Reading the mutations in an antibody Fv designed against an XRE family regulator

The target is an XRE family transcriptional regulator from Butyricimonas, possibly a single domain of it. The site spans two helices and their adjoining loops.

Target sequence: MKTKVQLYTSEKAKQYRLDADMSLRYLGDCLNVSHTFIHDVEDPEKDQAYNLNHINELAKIFKCTLWDFIPEKPL

Starting Fv: VH: EVQLEESGGGLVTPGGSLRLSCAASGYTFSKYTSSWVRQTPEKRLEWVAFILKSGSLKSYPDTVKGRFTISRDDAKNTLYLQMSSLQSEDTAMYYCTRKEKSSLDYWGRGTTLTVSS VL: QAVVTQESALTTSPGETVTLTCRSSTGAVSDDYIRNWVQEKPDHLFTGLIGAEGTRLAGVPVRFSGSLIGGKAALTITGAQTEDEAIYFCALRHNNSKVFGGGTKLTVL

A model of the two together, with the target as the first chain:
Amino acid sequence: MKTKVQLYTSEKAKQYRLDADMSLRYLGDCLNVSHTFIHDVEDPEKDQAYNLNHINELAKIFKCTLWDFIPEKPL
Amino acid sequence: EVQLEESGGGLVTPGGSLRLSCAASGYTFSKYTSSWVRQTPEKRLEWVAFILKSGSLKSYPDTVKGRFTISRDDAKNTLYLQMSSLQSEDTAMYYCTRKEKSSLDYWGRGTTLTVSS
Amino acid sequence: QAVVTQESALTTSPGETVTLTCRSSTGAVSDDYIRNWVQEKPDHLFTGLIGAEGTRLAGVPVRFSGSLIGGKAALTITGAQTEDEAIYFCALRHNNSKVFGGGTKLTVL
């Protein structure tokens, strides 16, 4: 089970991926991870979560800030 | 009550330039990804560009890459499409759209671009 | 490279269930595809119906549903109504290119 913070990050990243019309495989390739990892990170019932290095790369990929993936206040 | 209103279409000769605008209202424009889609005279739909809500990431198909630039002004709730080196194949009705989870949920009524000699 | 193919026309009657399909030339459509459905009504009135995960968009009637059937994206209208007469476009993205189908003209008689 993901923590509330991990769920927040996964939801925000999924919004960006879908807005950019990126497949699981394409985003996985950008992050140098498998599409299965992306699938599992986006599944709220799985334990997989993005780490800080992934979040940094997501901000580069989507040309946004790390703050887009991290809640302002603790959850 | 989401409303998108395109403007700036017209008749242009080949090689010309034109800027389309889209005024957005009825929602928080800055929180949504926006895009342009065109419908050709043959009634085929083609995506033209999108710009993420972050404003930095822009994407284009190869058919317009290098000739078209999408941009947004969140303070004015306006989406733009700057077009240059226009060709007859660019003749179409151009729609401003809002993106929600990869889908184009709201569309404007469109503005017509005709490229002909 | 990808060609997205839809039925050119379908006819149904009020109250009937109809399914529109959307096929990719590159292979079977799977969950790895981004799949969208859009409705065009007369005078260029476009609205989105179905998002990438088969989810109805806000305000879309419950009779519309998106699914995967036999390696194709599918739009099902359960209990078609006369106002559903429209052109329905699908869009598929497999690689980095989003491609629209040619549209299906649905007639409700």
């Amino acid at each position: 089970m993901k923590t509330k913070v991990q769920l927040y990050t996964s939801e925000k990243a999924k919004q960006y991926r879908l807005d950019a019309d990126m497949s699981l495989r394409y985003l996985g390739d950008c992050l140098n991870v498998s599409h299965t990892f992306i699938h599992d990170v986006e599944d709220p019932e799985k334990d997989q979560a993005y780490n800080l290095n992934h979040i940094n790369e997501l901000a580069k990929i989507f040309k946004c800030t790390l703050w887009d993936f991290i809640p302002e206040k603790p959850l | 009550e989401v409303q998108l209103e395109e403007s700036g279409g017209g008749l242009v000769t080949p090689g010309g330039s034109l800027r389309l605008s889209c005024a957005a209202s009825g929602y928080t424009f800055s929180k949504y990804t926006s895009s342009w889609v065109r419908q050709t005279p043959e009634k085929r739909l083609e995506w033209v560009a999108f710009i993420l809500k972050s404003g930095s990431l822009k994407s284009y198909p190869d058919t317009v890459k290098g000739r078209f630039t999408i941009s947004r002004d969140d303070a004015k709730n306006t989406l733009y499409l700057q077009m240059s080196s226009l060709q007859s194949e660019d003749t179409a009705m151009y729609y401003c759209t809002r993106k929600e989870k990869s889908s184009l949920d709201y569309w404007g009524r469109g503005t017509t671009l005709t490229v002909s000699s | 490279q990808a060609v997205v193919t839809q039925e050119s026309a379908l006819t149904t009657s009020p109250g009937e269930t109809v399914t529109l399909t959307c096929r990719s030339s590159t292979g079977a459509v799977s969950d790895d595809y981004i799949r969208n459905w859009v409705q065009e009504k007369p005078d260029h009135l476009f609205t989105g119906l179905i998002g990438a995960e088969g989810t109805r968009l806000a305000g879309v009637p419950v009779r519309f549903s998106g699914s995967l059937i036999g390696g194709k994206a599918a739009l099902t209208i359960t209990g078609a109504q006369t106002e559903d007469e429209a052109i329905y476009f699908c869009a598929l993205r497999h690689n980095n290119s989003k491609v629209f189908g040619g549209g299906t003209k649905l007639t409700v008689l």

Numbering is sequential along each chain, and residues not labelled heavy or light belong to the target. Initially, the heavy chain contacts Y16, D19, A20, F62 and K63, the light chain reaches K14, R25 and Y26, and both meet at D21. All structures and effects on binding here are computed, not measured. Each variant is compared with the parent sequence, meaning the best design so far.

Heavy T33→N, K99→H and K101→N together are expected to reduce affinity. In CDR-H3, heavy K99 hydrogen-bonds to the D19 backbone and forms a salt bridge with D21, which the shorter, mostly neutral histidine only grazes. Heavy N101 gives up packing on L18, and heavy N33 bonds to the backbone of D19 instead of its side chain.

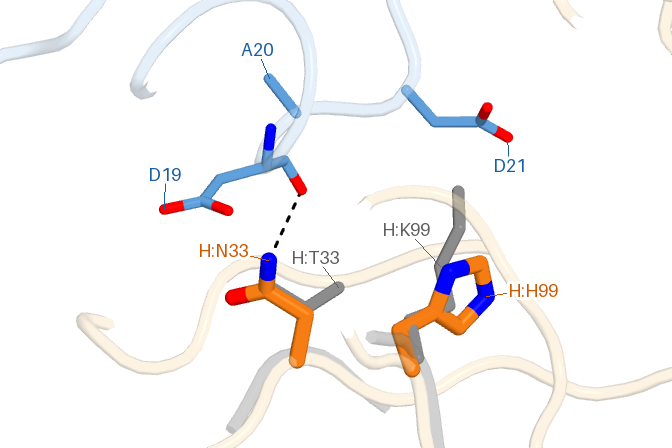
Heavy K99→H and T33→N near D19, A20 and D21, with the old binder laid onto the new pose, old side chains gray, new ones orange and target residues blue. Here and below, any dashes link polar atoms that lie close in one sampled model; only those that persist from model to model count as bonds in the text.

With heavy S54→D and L57→I, both in CDR-H2, predicted affinity falls. The aspartate loses the serine's packing on C64, and the isoleucine keeps F62 but lets go of K63. Heavy T33 also loses D19, suggesting a shift that spreads beyond the mutated loop.

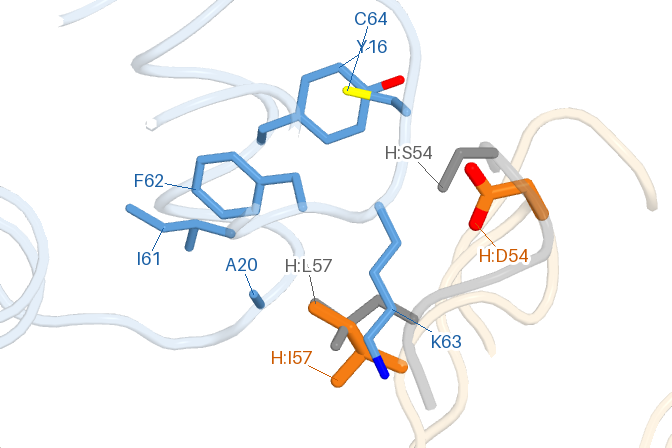
Heavy L57→I and S54→D near Y16, F62, K63 and C64.

Pairing heavy K99→V with light L57→V lowers predicted affinity. Light position 57 makes no steady contact either way. Heavy V99 is the likelier cause, since valine can supply neither the hydrogen bond to D19 nor the salt bridge to D21.

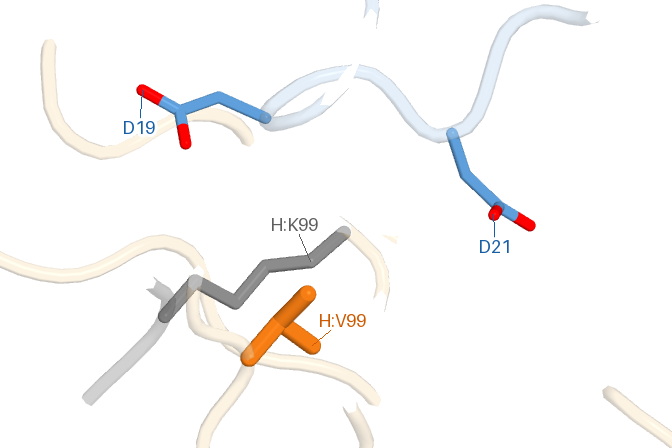
Heavy K99→V beside D19 and D21.

Heavy T33→F, K53→R and L57→I are expected to reduce affinity sharply. No reliable pose emerges, so the new contacts are unknown. Phenylalanine cannot reproduce the hydrogen bond from heavy T33 to D19, though the other mutations may contribute.

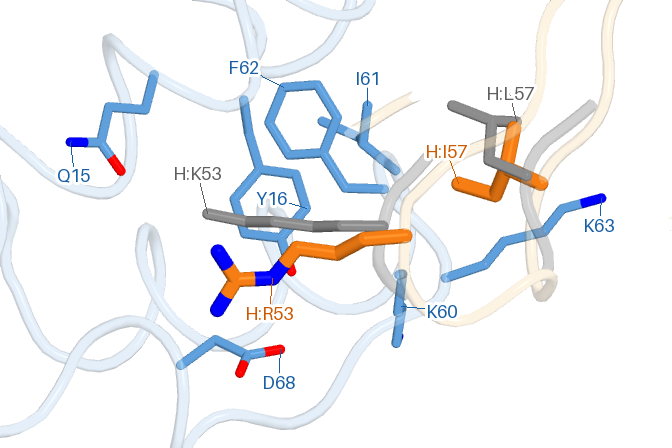
Heavy L57→I and K53→R near Q15, Y16, F62 and K63, with the variant laid onto the earlier design's pose.

Predicted affinity also falls steeply for heavy T33→K with L57→F, again without a trustworthy pose. Lysine might seem a natural partner for D19, but it may be too long for a spot where threonine already touches that residue.

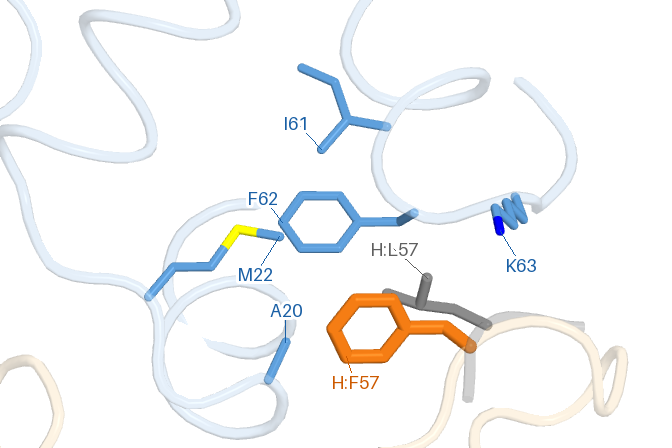
Heavy L57→F near A20, M22, F62 and K63.

Heavy S54→A with S56→N leaves predicted affinity about the same. The alanine only brushes C64, while the asparagine preserves the serine's packing on K63 and hydrogen bond to its backbone. Either small polar side chain seems to serve there.

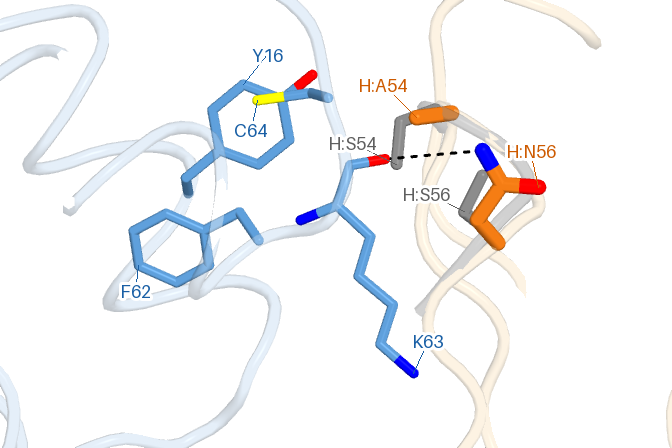
Heavy S54→A and S56→N near Y16, F62, K63 and C64.

Heavy T33→H alone causes a large fall in predicted affinity, and the complex cannot be placed with confidence. This isolates the CDR-H1 position facing D19. Along with the phenylalanine and lysine variants, it suggests little room for a large side chain.

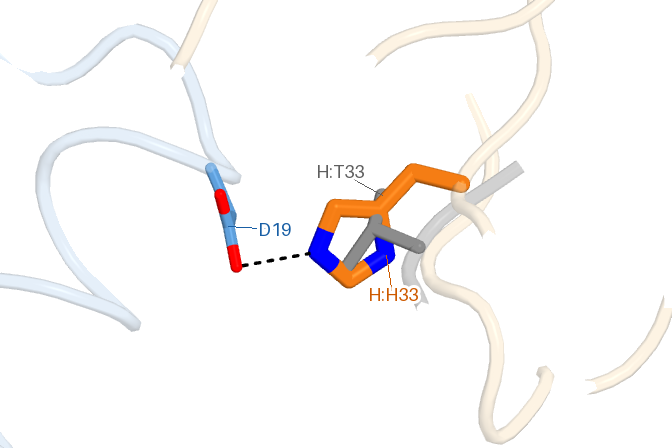
Heavy T33→H beside D19.

Combining heavy S56→N and L57→I with light R93→L is expected to leave affinity essentially unchanged. Both heavy positions keep their contacts. In CDR-L3, leucine still packs on D21 but lacks the arginine's hydrogen bonds to the A20 and D21 backbone, so those appear dispensable here.

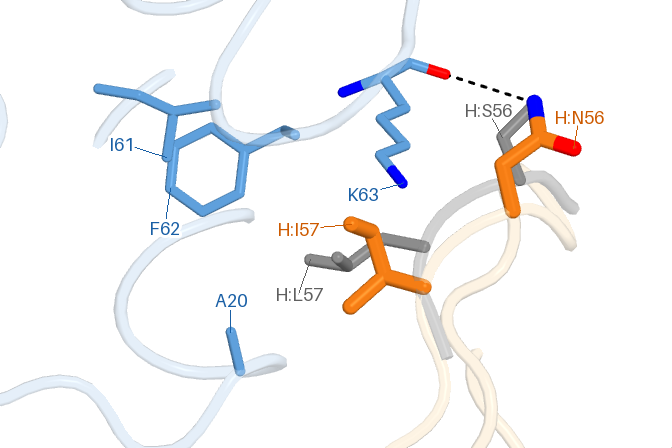
Heavy L57→I and S56→N near A20, I61, F62 and K63.

Light I34→T, in CDR-L1, is expected to enhance affinity. The isoleucine packs on D21 and M22, whereas threonine merely skims L18. Heavy K101 gains packing on Q15 and light R93 on S23, but light D32 loses its salt bridge to R25. The contacts do not clearly explain the gain, though less hydrophobic bulk beside charged D21 may help. This becomes the parent sequence.

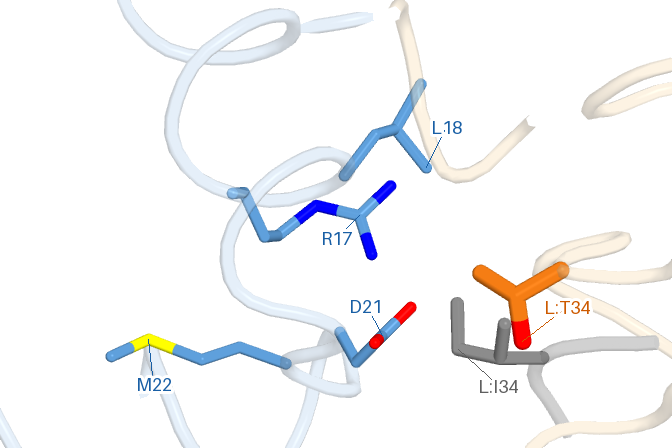
Light I34→T near R17, L18, D21 and M22.

Predicted affinity falls with heavy K53→W. The lysine packs only on Y16, while tryptophan covers Q15, Y16 and D19 and hydrogen-bonds to Y16. However, heavy L52 and L57 both lose F62, so the ring may gain its contacts at its neighbors' expense.

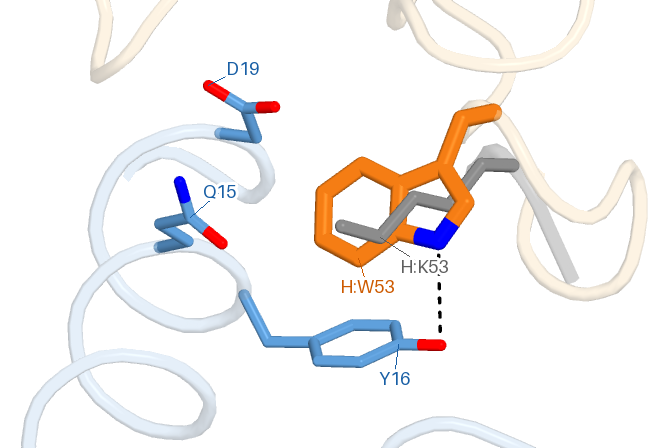
Heavy K53→W beside Q15, Y16 and D19.

Heavy S102→W is expected to reduce affinity greatly and yields no dependable pose. This CDR-H3 serine packs on L18 and hydrogen-bonds to D21, in a space probably too tight for tryptophan.

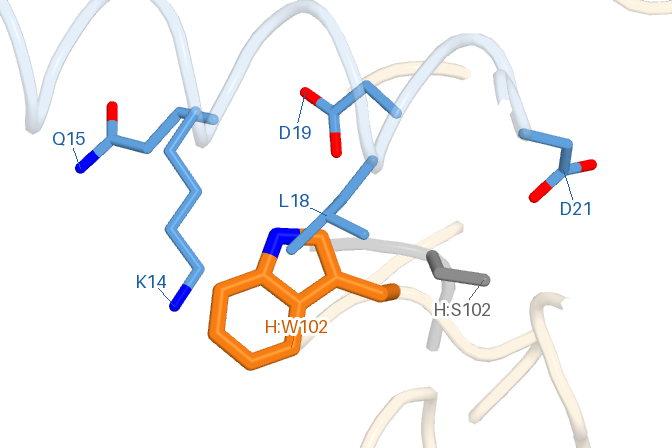
Heavy S102→W near K14, Q15, L18, D19 and D21.

For heavy L57→F with light D32→K and N96→H, predicted affinity drops. The phenylalanine keeps F62 and trades K63 for A20 and M22. Light K32 puts a positive charge near R25, and light H96 loses the asparagine's packing on Y26. Any of these could contribute.

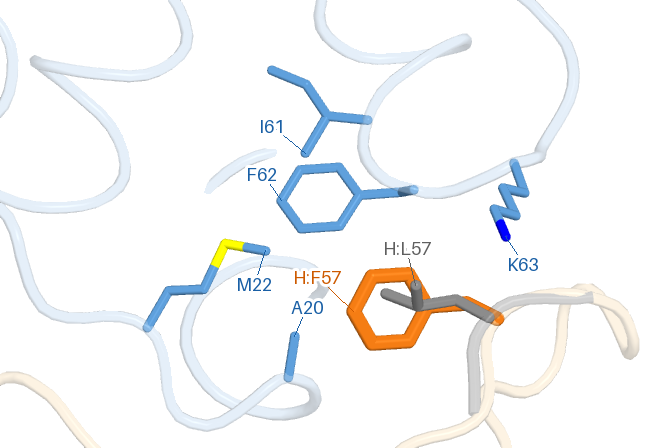
Heavy L57→F near A20, M22, F62 and K63.

Heavy L52→Y with K53→R brings a steep fall in predicted affinity, leaving the pose unresolved. Heavy L52 nestles among Y16, D19, A20 and F62, where tyrosine may not fit, although the arginine could share the blame.

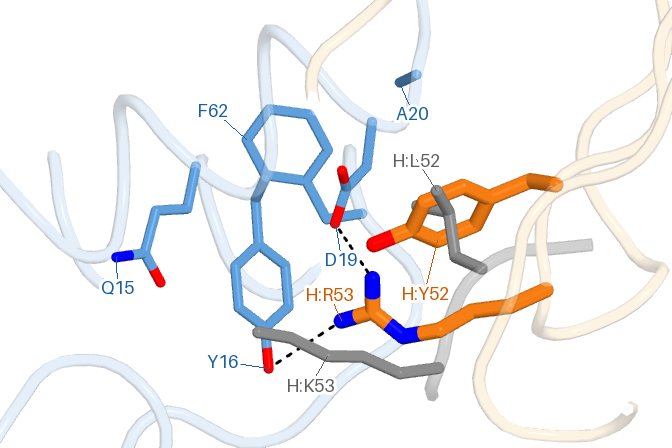
Heavy L52→Y and K53→R near Q15, Y16, D19, A20 and F62.

With light R93→L and K98→R, predicted affinity rises. Light L93 still packs on D21, and light R98 retains the salt bridge to it. Heavy F50 gains packing on D21, while heavy S102 swaps its hydrogen bond to D21 for a backbone bond with L18. Less crowding of positive charge may help, but neither mutation is tested alone. Both enter the parent sequence.

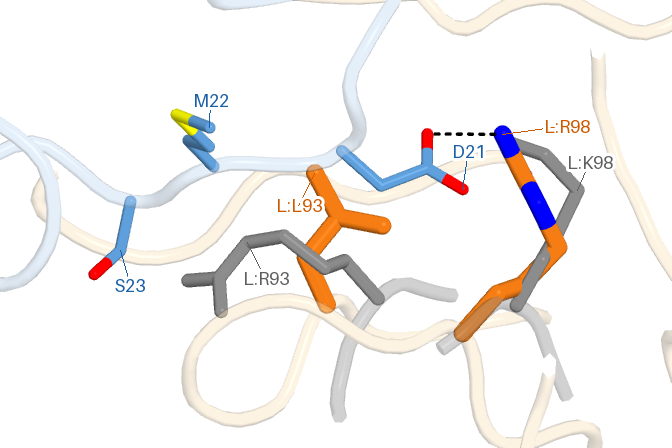
Light R93→L and K98→R near D21, M22 and S23.

Heavy K99→N is expected to reduce affinity drastically, and no convincing pose remains. Like histidine and valine, asparagine lacks the lysine's reach and steady positive charge, which seem necessary to engage both the D19 backbone and D21.

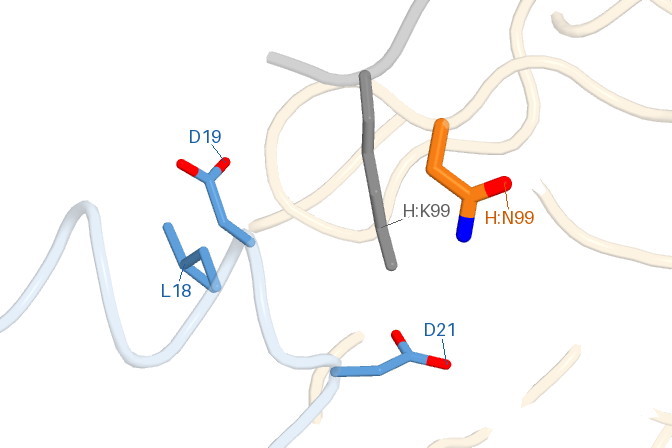
Heavy K99→N beside L18, D19 and D21.

Heavy L57→G with light L93→D lowers predicted affinity by a wide margin. Glycine all but abandons F62 and K63, and heavy S56 loses K63 too. Light D93 gains a hydrogen bond to the S23 backbone but sets a negative charge against D21, which is probably unfavorable.

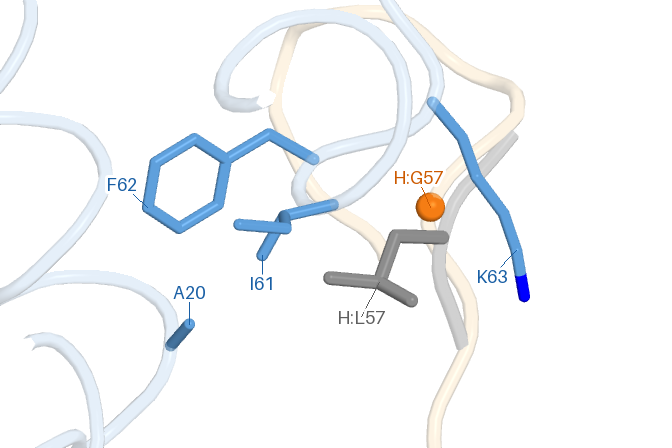
Heavy L57→G near A20, I61, F62 and K63.

Heavy T33→N, F50→I and S56→N together are expected to enhance affinity. Heavy N33 keeps the hydrogen bond and packing with D19, heavy I50 keeps D21 but releases A20, and heavy N56 still bonds to the K63 backbone. Heavy K99 adds a hydrogen bond to the L18 backbone, while heavy L52 loses A20 and F62. No single mutation can be credited, but heavy T33→N, earlier part of a weaker-predicted variant lacking heavy K99, is tolerated here. All three join the parent sequence.

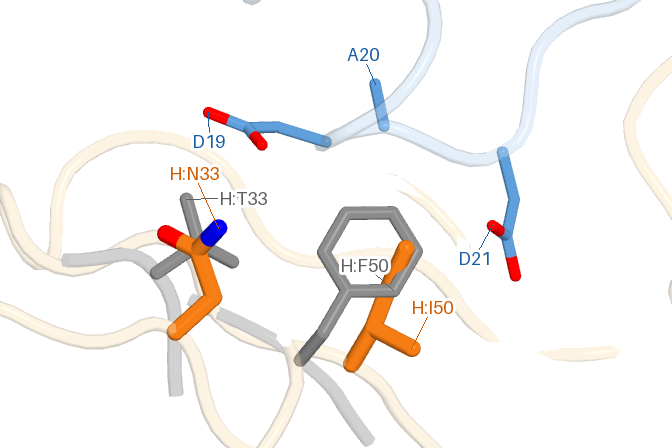
Heavy F50→I and T33→N near D19, A20 and D21.

With heavy L52→F, predicted affinity plunges and the pose becomes uncertain. The leucine packs on Y16 and D19. As with tyrosine, an aromatic ring seems too bulky or rigid there.

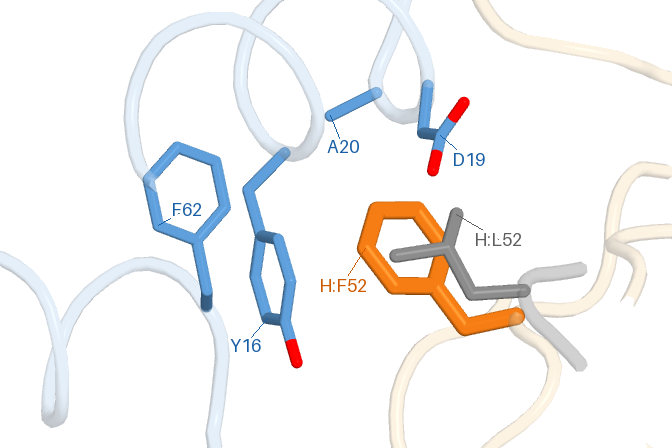
Heavy L52→F near Y16, D19, A20 and F62.

The best design overall carries heavy T33→N, F50→I and S56→N with light I34→T, R93→L and K98→R. Its modelled interface is confident, and its predicted affinity is far above that of the start.

Final Fv: VH: EVQLEESGGGLVTPGGSLRLSCAASGYTFSKYNSSWVRQTPEKRLEWVAIILKSGNLKSYPDTVKGRFTISRDDAKNTLYLQMSSLQSEDTAMYYCTRKEKSSLDYWGRGTTLTVSS VL: QAVVTQESALTTSPGETVTLTCRSSTGAVSDDYTRNWVQEKPDHLFTGLIGAEGTRLAGVPVRFSGSLIGGKAALTITGAQTEDEAIYFCALLHNNSRVFGGGTKLTVL

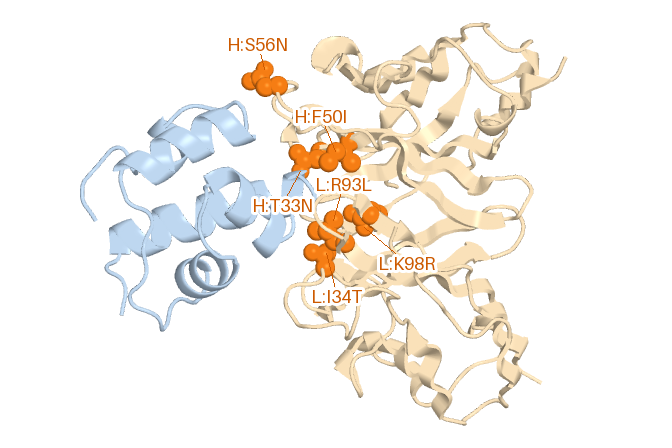
The whole final complex, with the target pale blue, the binder pale orange and side chains that differ from the start as orange spheres.

The predictions favor a binder centered on the target's L18 to D21 stretch. D21 takes salt bridges from heavy K99 and light R98, with aliphatic packing from heavy I50 and light L93. D19 suits a compact hydrogen-bonding residue, threonine or asparagine, at heavy 33, and threonine is preferred to isoleucine at light 34. Around these, the models favor leucine at heavy 52 against Y16, an aliphatic side chain at heavy 57 against F62 and K63, and a small polar one at heavy 56 for the K63 backbone. At the edges, light E53 pairs with K14 and light N96 meets Y26.

The predictions disfavor replacing heavy K99 and adding large side chains at heavy 33, 52, 53 or 102. Less certainly, since the evidence comes from combined mutations, they also argue against glycine at heavy 57 and like charges facing D21 or R25.